# Shaping a minibinder for phosphoglycolate phosphatase

The target is a phosphoglycolate phosphatase from Xanthomonadaceae. The site on it spans several loops and neighbouring helices, mixing nonpolar patches with charged side chains.

Target sequence: MPSPLRAALFDLDGTLIDSATGIASALNHTLQALGHAPEPETLIRTWIGDGARQLLRQGLQHAGGDLPDGEAFESAYALLMRHYADSLPLQARAYPGAEDALQGLHARGVRVALCTNKPQRFIAPLFEALGWNDLFDAVVGGDTLPVHKPDPEPLWHIARGFGIDPAQSVMVGDSRTDAEAARAAGMPLVLVDYGYRRGYDLQTAGALQVTADLRSLLDLAVE

Starting minibinder, 83 residues: MLEIELDVDEENYYSEVRFRDGDRELLTIYLRNGTLIGVSVNGEEPEIMTASELYEEKPELYELVRELYAAFYERFRDYFDDF

A model of the two together, with the target as the first chain:
């Protein structure tokens, strides 16, 4: 990064919050309603990261082998979405150092944005539960634009809204999706090592750093 | 008066979102895996383009698409969410 950091764009799940307990609860309530035994959270954590439909597929396949057909699958998915919404209080668990990093960047004049594939309707209750209503200068959820990560447009949309060059920004995430979006956007990348990476080799991503603690970002804001 | 119609090809993760006023087709948004891949205005031939290309080439249409997409997503969220 040739100049001081001007903006930081954050993924949510697996980067700022440890949502896995809530997500596992939602999946397990769905499985139980369908007549299957619940699964350990440690196993379900390995399924998080490739979208909620894929999460459901893995849960159903593990529980029973054969996937339901299209209509039955969509009914199960609708049920998962209802339990997912109910699980948001359990998802609202900030990683250590995440809030300090957000506040510290903001105090240093760095613009702070959320860029997540999670739909907006789930973001607002999470922000309320975490006390984060005033910490972000921009929020792009999964339905804010007709485009999602790994497409670069969500990152470009935020940078344009700030009037900041993507090269003076950083994308902060935990997964291949974040890395691909950052690369396509021409935006420097920071990866956390504690998220839902699903076997992604973080050392090959070309990140500025791989960190265990988001407070390391404050060093990028020092001129 | 404004009708929103969604056609889904689940096997190919493809969708068409049509915005109509009576018999007049106003706009169609073409999506793959929830991501814009094209638009059609007034029933004309679809233009294949990314969201960023739409922004660069037709910024006023991009803003209209974004607003209409938000309205569509709110109506169909239980069937269209994947995150």
């Amino acid at each position: 990064m040739p100049s001081p950091l001007r903006a930081a764009l954050f993924d949510l799940d697996g980067t700022l919050i440890d949502s896995a307990t809530g997500i596992a609860s939602a999946l397990n309530h769905t499985l139980q309603a369908l007549g299957h035994a619940p699964e350990p959270e440690t196993l379900i954590r390995t399924w998080i990261g490739d979208g909620a439909r894929q999460l459901l597929r893995q849960g159903l396949q593990h529980a029973g082998g054969d996937l339901p057909d299209g209509e039955a699958f969509e009914s199960a998915y609708a049920l998962l979405m209802r339990h997912y919404a109910d699980s948001l209080p359990l998802q609202a668990r900030a990683y250590p150092g995440a809030e300090d990093a957000l506040q510290g960047l903001h105090a240093r004049g760095v613009r702070v944005a959320l860029c997540t594939n999670k739909p907006q309707r789930f973001i607002a209750p999470l922000f309320e539960a975490l006390g984060w209503n005033d910490l972000f200068d921009a929020v792009v959820g999964g339905d804010t634009l007709p485009v999602h990560k790994p497409d670069p447009e969500p990152l470009w949309h935020i940078a344009r809204g700030f009037g900041i060059d993507p090269a003076q920004s950083v994308m902060v995430g935990d997964s291949r999706t974040d890395a691909e979006a950052a690369r396509a956007a021409g935006m420097p990348l920071v990866l956390v090592d504690y998220g839902y990476r699903r076997g992604y080799d973080l050392q090959t991503a070309g990140a500025l750093q791989v960190t265990a603690d988001l407070r390391s970002l404050l060093d990028l804001a020092v001129e | 008066m404004l009708e929103i119609e969604l056609d889904v090809d689940e096997e190919n993760y493809y969708s068409e979102v049509r915005f109509r006023d009576g018999d007049r087709e106003l706009l169609t948004i073409y999506l793959r895996n929830g991501t814009l891949i094209g638009v059609s205005v007034n029933g004309e031939e679809p233009e294949i383009m990314t969201a960023s290309e739409l922004y660069e080439e037709k910024p006023e249409l991009y803003e209209l698409v974004r607003e209409l997409y938000a309205a569509f997503y709110e109506r169909f969220r239980d069937y269209f969410d994947d995150f």

Nothing here has been measured: all structures and effects on binding are computed predictions.

## The binder's tail and second helix

Q: In the binder's tail, Tyr79 makes a backbone hydrogen bond to target Arg53, while Asp82 rests against Arg53 and hydrogen-bonds to the backbone of target Ala52 and Arg53. How would you summarise the predicted consequence of Y79H with D82S?

A: Greatly reduced binding, with no reliable pose. Serine may be too short to replace aspartate's hydrogen bonds, but the two mutations cannot be judged separately.

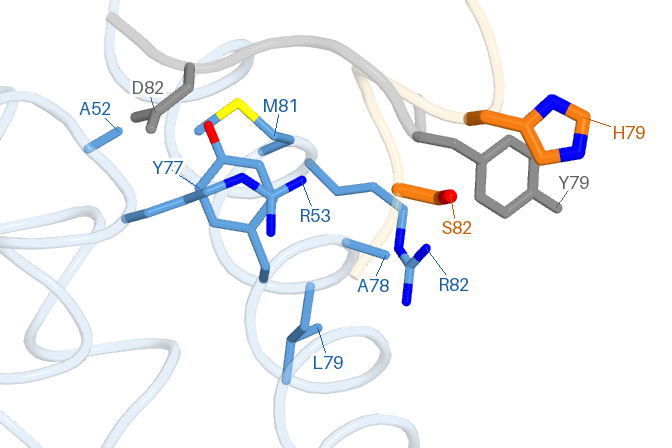
Y79H and D82S overlaid on the earlier pose, with old side chains gray, new ones orange, and target residues including Ala52 and Arg53 blue. Each close-up shows one of several predicted models, with close polar atoms joined by dashes; the discussion ignores those that don't recur across predictions.

Q: On the binder's second helix, Val65 grazes target Pro146, and Tyr69 lies against target Asp143, Leu145 and Pro146. Is predicted binding better after V65L with Y69W, or not?

A: No, it is worse, and the binder's placement becomes uncertain. Enlarging two neighbours on one helix face may crowd it.

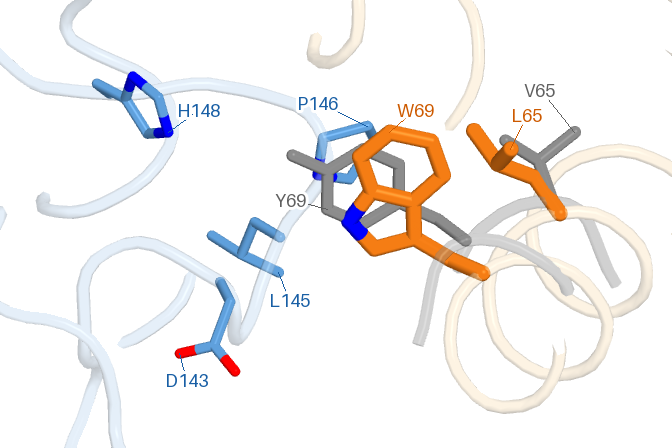
V65L and Y69W overlaid on the earlier pose near target Asp143, Leu145 and Pro146.

Q: If we introduce Y69W alone, against those same three target residues, should we expect the binder to improve?

A: No, expect a steep decline. No dependable pose emerges, suggesting that the larger ring fits poorly in these surroundings. Binder Leu65 apparently softens the loss in the previous design.

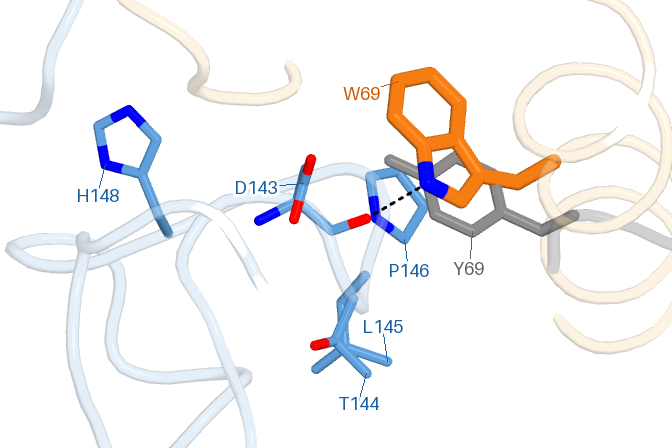
Y69W beside target Asp143, Leu145, Pro146 and His148.

Q: One helical turn along, binder Tyr73 contacts target Pro119 and Asp143. What consequence does Y73T have for modelled binding?

A: It becomes much weaker, with no settled pose. Small, polar threonine probably leaves unfilled the space that the ring occupies.

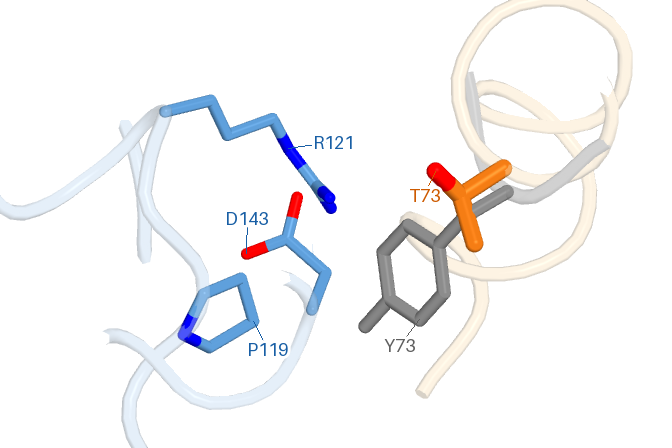
Y73T overlaid on the earlier pose near target Pro119, Arg121 and Asp143.

Q: Leu36, on the binder's fourth strand, meets target Pro146 through both packing and a hydrogen bond between backbones. What is the predicted effect, in brief, of L36F together with Y73A, which removes the ring beside target Pro119 and Asp143?

A: Strongly negative. The binder cannot be placed with confidence, and crowding at 36, a gap at 73, or both could be responsible. The start remains the best design so far.

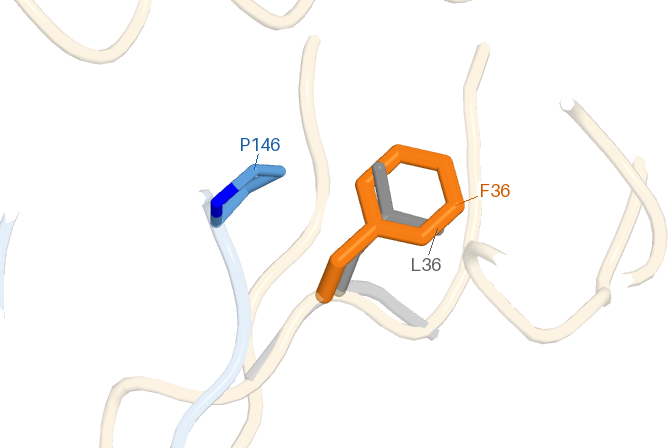
L36F overlaid on the earlier pose beside target Pro146.

Q: Y69W with Y73V replaces both binder tyrosines that touch target Asp143. How would you summarise the predicted consequence?

A: Enhanced binding, making this the best design so far, and both mutations carry forward. Binder Trp69 hydrogen-bonds to the backbone of target Asp143 and Leu145 and lies against Leu145 and Pro146. Binder Val73 touches Asp143, while binder Asp82 loses its contacts with target Ala52 and Arg53.

Since Y69W alone fares badly, a smaller neighbour may give tryptophan room to aim its ring NH at the target backbone. Y73V is not tried alone, so its benefit is seen only alongside Trp69.

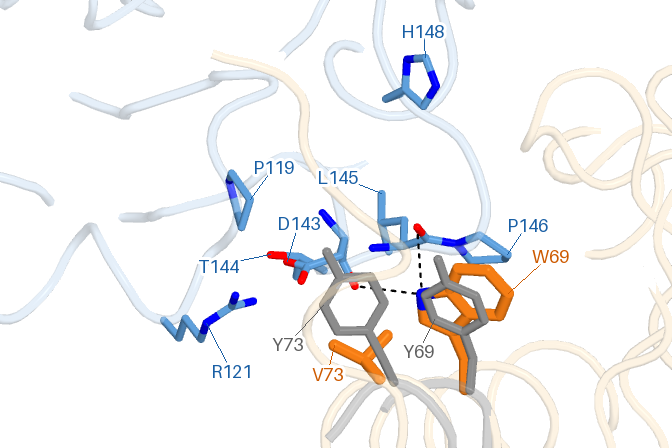
Y69W and Y73V near target Pro119, Asp143, Leu145 and Pro146.

## Around target Pro146 and Trp156

Q: Binder Leu36 still sits against target Pro146, their backbones hydrogen-bonded. Is predicted binding better after L36I, or not?

A: No, it is far worse. Ile36 touches target Pro146 and Val147, but the hydrogen bond is gone. Isoleucine branches closer to the main chain than leucine, which may hold the backbones apart.

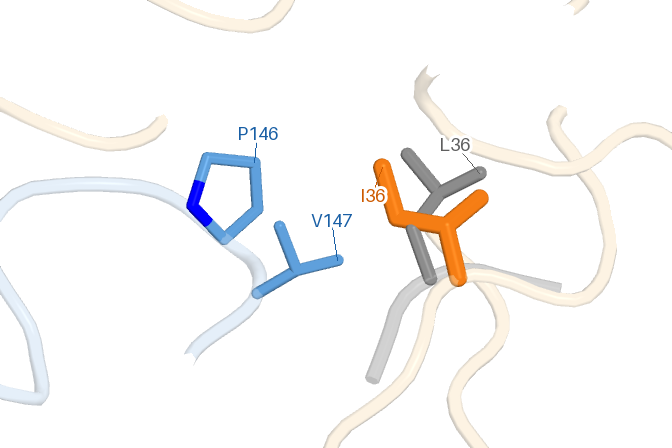
L36I beside target Pro146 and Val147, with the earlier binder overlaid on the new pose.

Q: Binder Trp69 covers target Leu145 and Pro146 and bonds to that loop's backbone. If we introduce W69L, should we expect improvement?

A: No, expect a large decline, without a trustworthy pose. Leucine is nonpolar but offers neither a broad ring nor a side-chain hydrogen-bond donor, and either loss could matter.

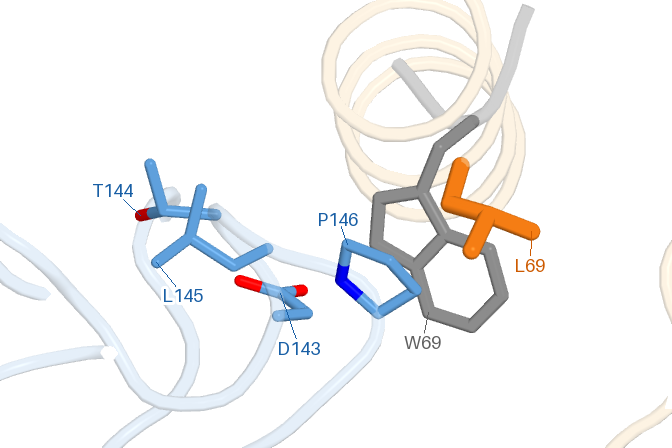
W69L overlaid on the earlier pose near target Asp143, Leu145 and Pro146.

Q: Ser52, on the binder's first helix, rests against target Trp156. What consequence does S52E have for computed binding?

A: It becomes much weaker, and no clear pose results. Glutamate may be too long for this spot, and nearby target Glu153 could repel its charge.

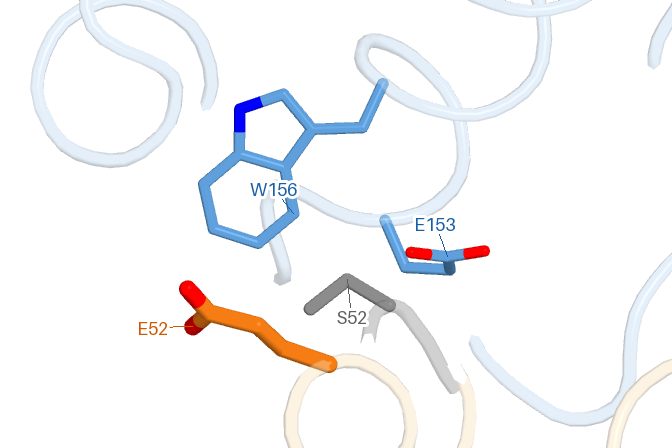
S52E beside target Glu153 and Trp156.

Q: W69V puts a short, branched side chain in place of the binder's ring on target Leu145 and Pro146. What is the predicted effect, in brief?

A: Strongly negative, leaving the pose uncertain. Valine probably cannot reach across the target loop, and its side chain cannot form hydrogen bonds.

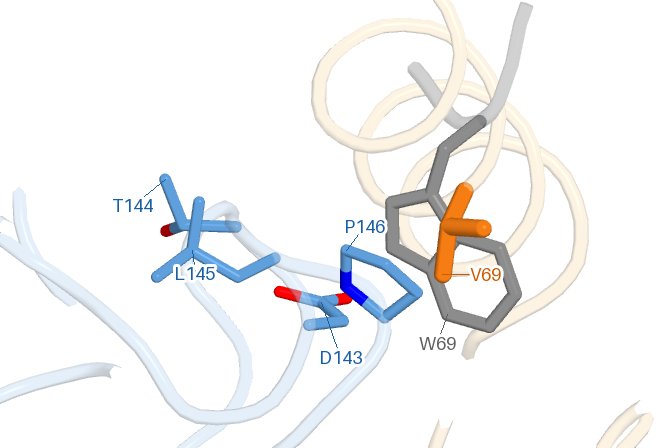
W69V overlaid on the earlier pose near target Asp143, Leu145 and Pro146.

Q: Leu31, on the binder's third strand, only brushes target Pro146. How would you summarise the predicted consequence of L31Y?

A: Essentially unaltered binding. Tyr31 makes no consistent target contact, suggesting that this position is peripheral. The mutation is not kept.

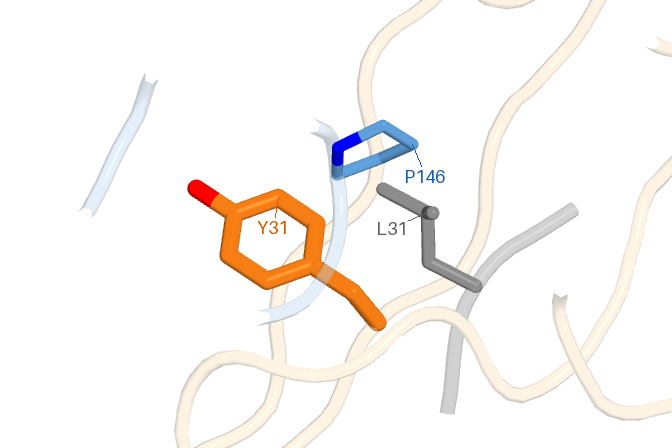
L31Y near target Pro146.

Q: W69E places a carboxylate where the binder's tryptophan bonds to the backbone of target Asp143 and Leu145. Is predicted binding better, or not?

A: No, it is far worse, with no reliable placement. Charged glutamate cannot donate those hydrogen bonds, and it probably suits neither acidic Asp143 nor nonpolar Leu145.

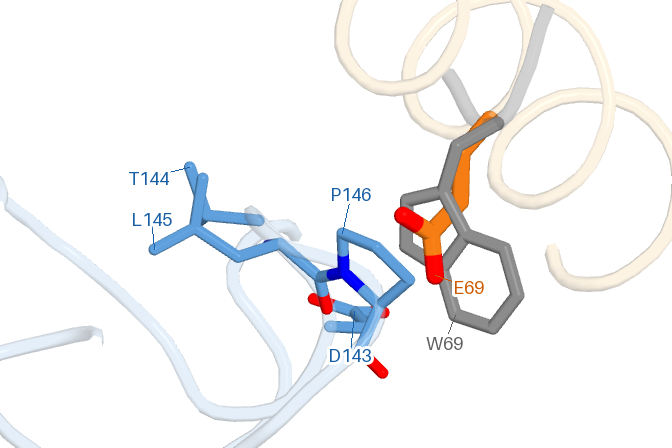
W69E overlaid on the earlier pose near target Asp143, Leu145 and Pro146.

Q: In the best design so far, binder Leu36 holds target Pro146, while Phe83 at the tail's tip has no stable target contact. If we introduce L36Y with F83Y, should we expect improvement?

A: No, expect a decline. The pose shifts: binder Tyr36 has no lasting contact, Tyr83 grazes target Arg82, and binder Leu31 now leans on Pro146. Losing the backbone hydrogen bond at 36 is a plausible cause, though neither mutation is isolated.

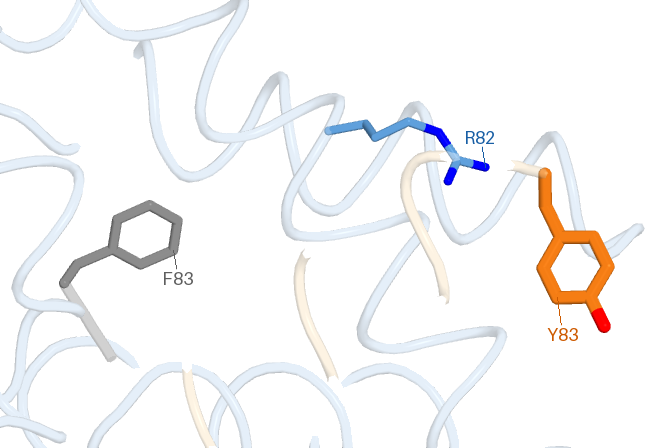
F83Y near target Arg82, with the earlier binder overlaid on the new pose.

## Around target Arg121 and Leu145

Q: Binder Arg77, in the loop after the second helix, lies against target Arg121. What consequence does R77E have for modelled binding?

A: It becomes much stronger, and R77E joins the best design so far. Glu77 still touches Arg121 and adds a backbone hydrogen bond to it. Replacing a positive charge with a negative one probably relieves repulsion, although Glu77 itself shows no salt bridge.

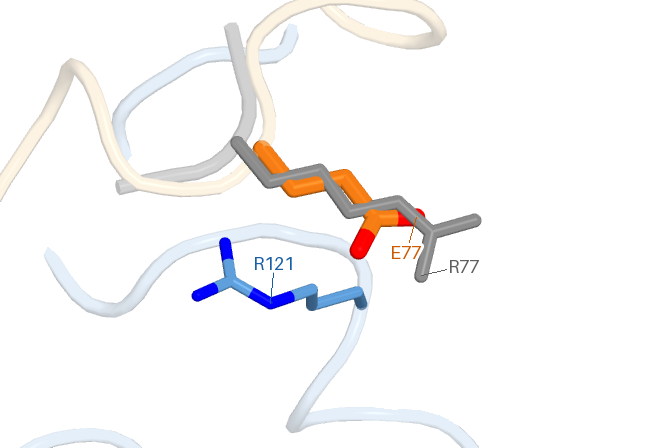
R77E beside target Arg121.

Q: Arg66, on the binder's second helix, contacts target Leu145. What is the predicted effect of R66L?

A: Positive, so R66L also carries forward. Leu66 keeps the Leu145 contact, and binder Tyr62 gains a hydrogen bond to target His157. A compact nonpolar side chain likely suits Leu145 better than a long, charged one.

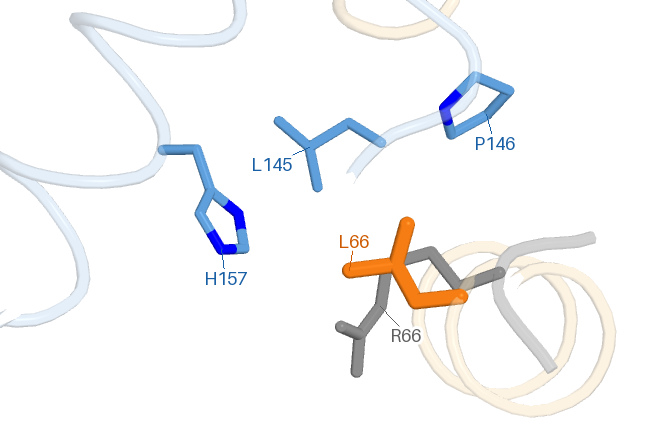
R66L near target Leu145, Pro146 and His157.

Q: Binder Trp69 retains its contacts with target Asp143, Leu145 and Pro146, and Asp78 in the binder's tail forms a salt bridge with target Arg121. How would you summarise the predicted consequence of W69V with D78Y?

A: Greatly reduced binding, with no dependable pose, so neither mutation is kept. W69V is very damaging alone in an earlier design and may be explanation enough. Removing the charge at 78 could add to the loss.

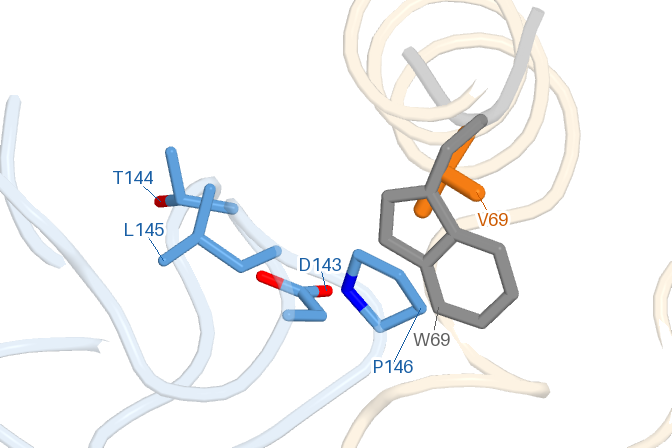
W69V overlaid on the earlier pose near target Asp143, Leu145 and Pro146.

## The whole interface

The best design overall carries R66L, Y69W, Y73V and R77E. It is predicted to bind far better than the start, and its interface is modelled with confidence.

Final sequence: MLEIELDVDEENYYSEVRFRDGDRELLTIYLRNGTLIGVSVNGEEPEIMTASELYEEKPELYELVLELWAAFVERFEDYFDDF

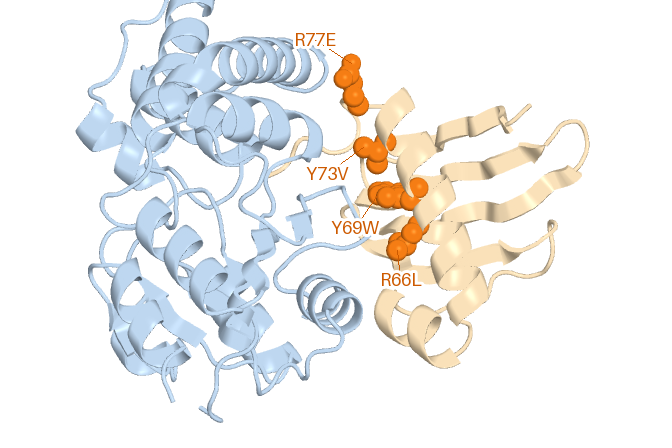
The final complex, with the target pale blue, the binder pale orange, and side chains that differ from the start as orange spheres.

## What this target wants from a binder

The predictions favor a close fit around the target loop from Asp143 to Val147. At binder position 36 they prefer leucine, which preserves the backbone hydrogen bond to target Pro146. On the second helix they favor nonpolar Leu66 against target Leu145, and Trp69 for packing and hydrogen bonding, provided it is paired with the small Val73.

Near target Arg121, they favor acidic residues: Glu77, with Asp78 supplying a salt bridge. Elsewhere in the final model, small binder Ser52 fits against target Trp156, and binder Tyr62 hydrogen-bonds to target Glu153, His157 and Arg160. In the tail, binder Asp81 pairs with target Arg53, and binder Phe83 nestles among target Met81, Tyr84 and Pro119. Positions 62, 81 and 83 are never varied alone, so their importance is uncertain.

The predictions disfavor isoleucine at 36, glutamate at 52, arginine at 77, and leucine, valine or glutamate in place of Trp69. Aromatic residues at 36 and the Y79H and D82S pair also fare poorly, though they appear only in combinations. Above all, the predictions favor treating 69 and 73 as a pair, because a side chain that hurts beside one neighbour can help beside another.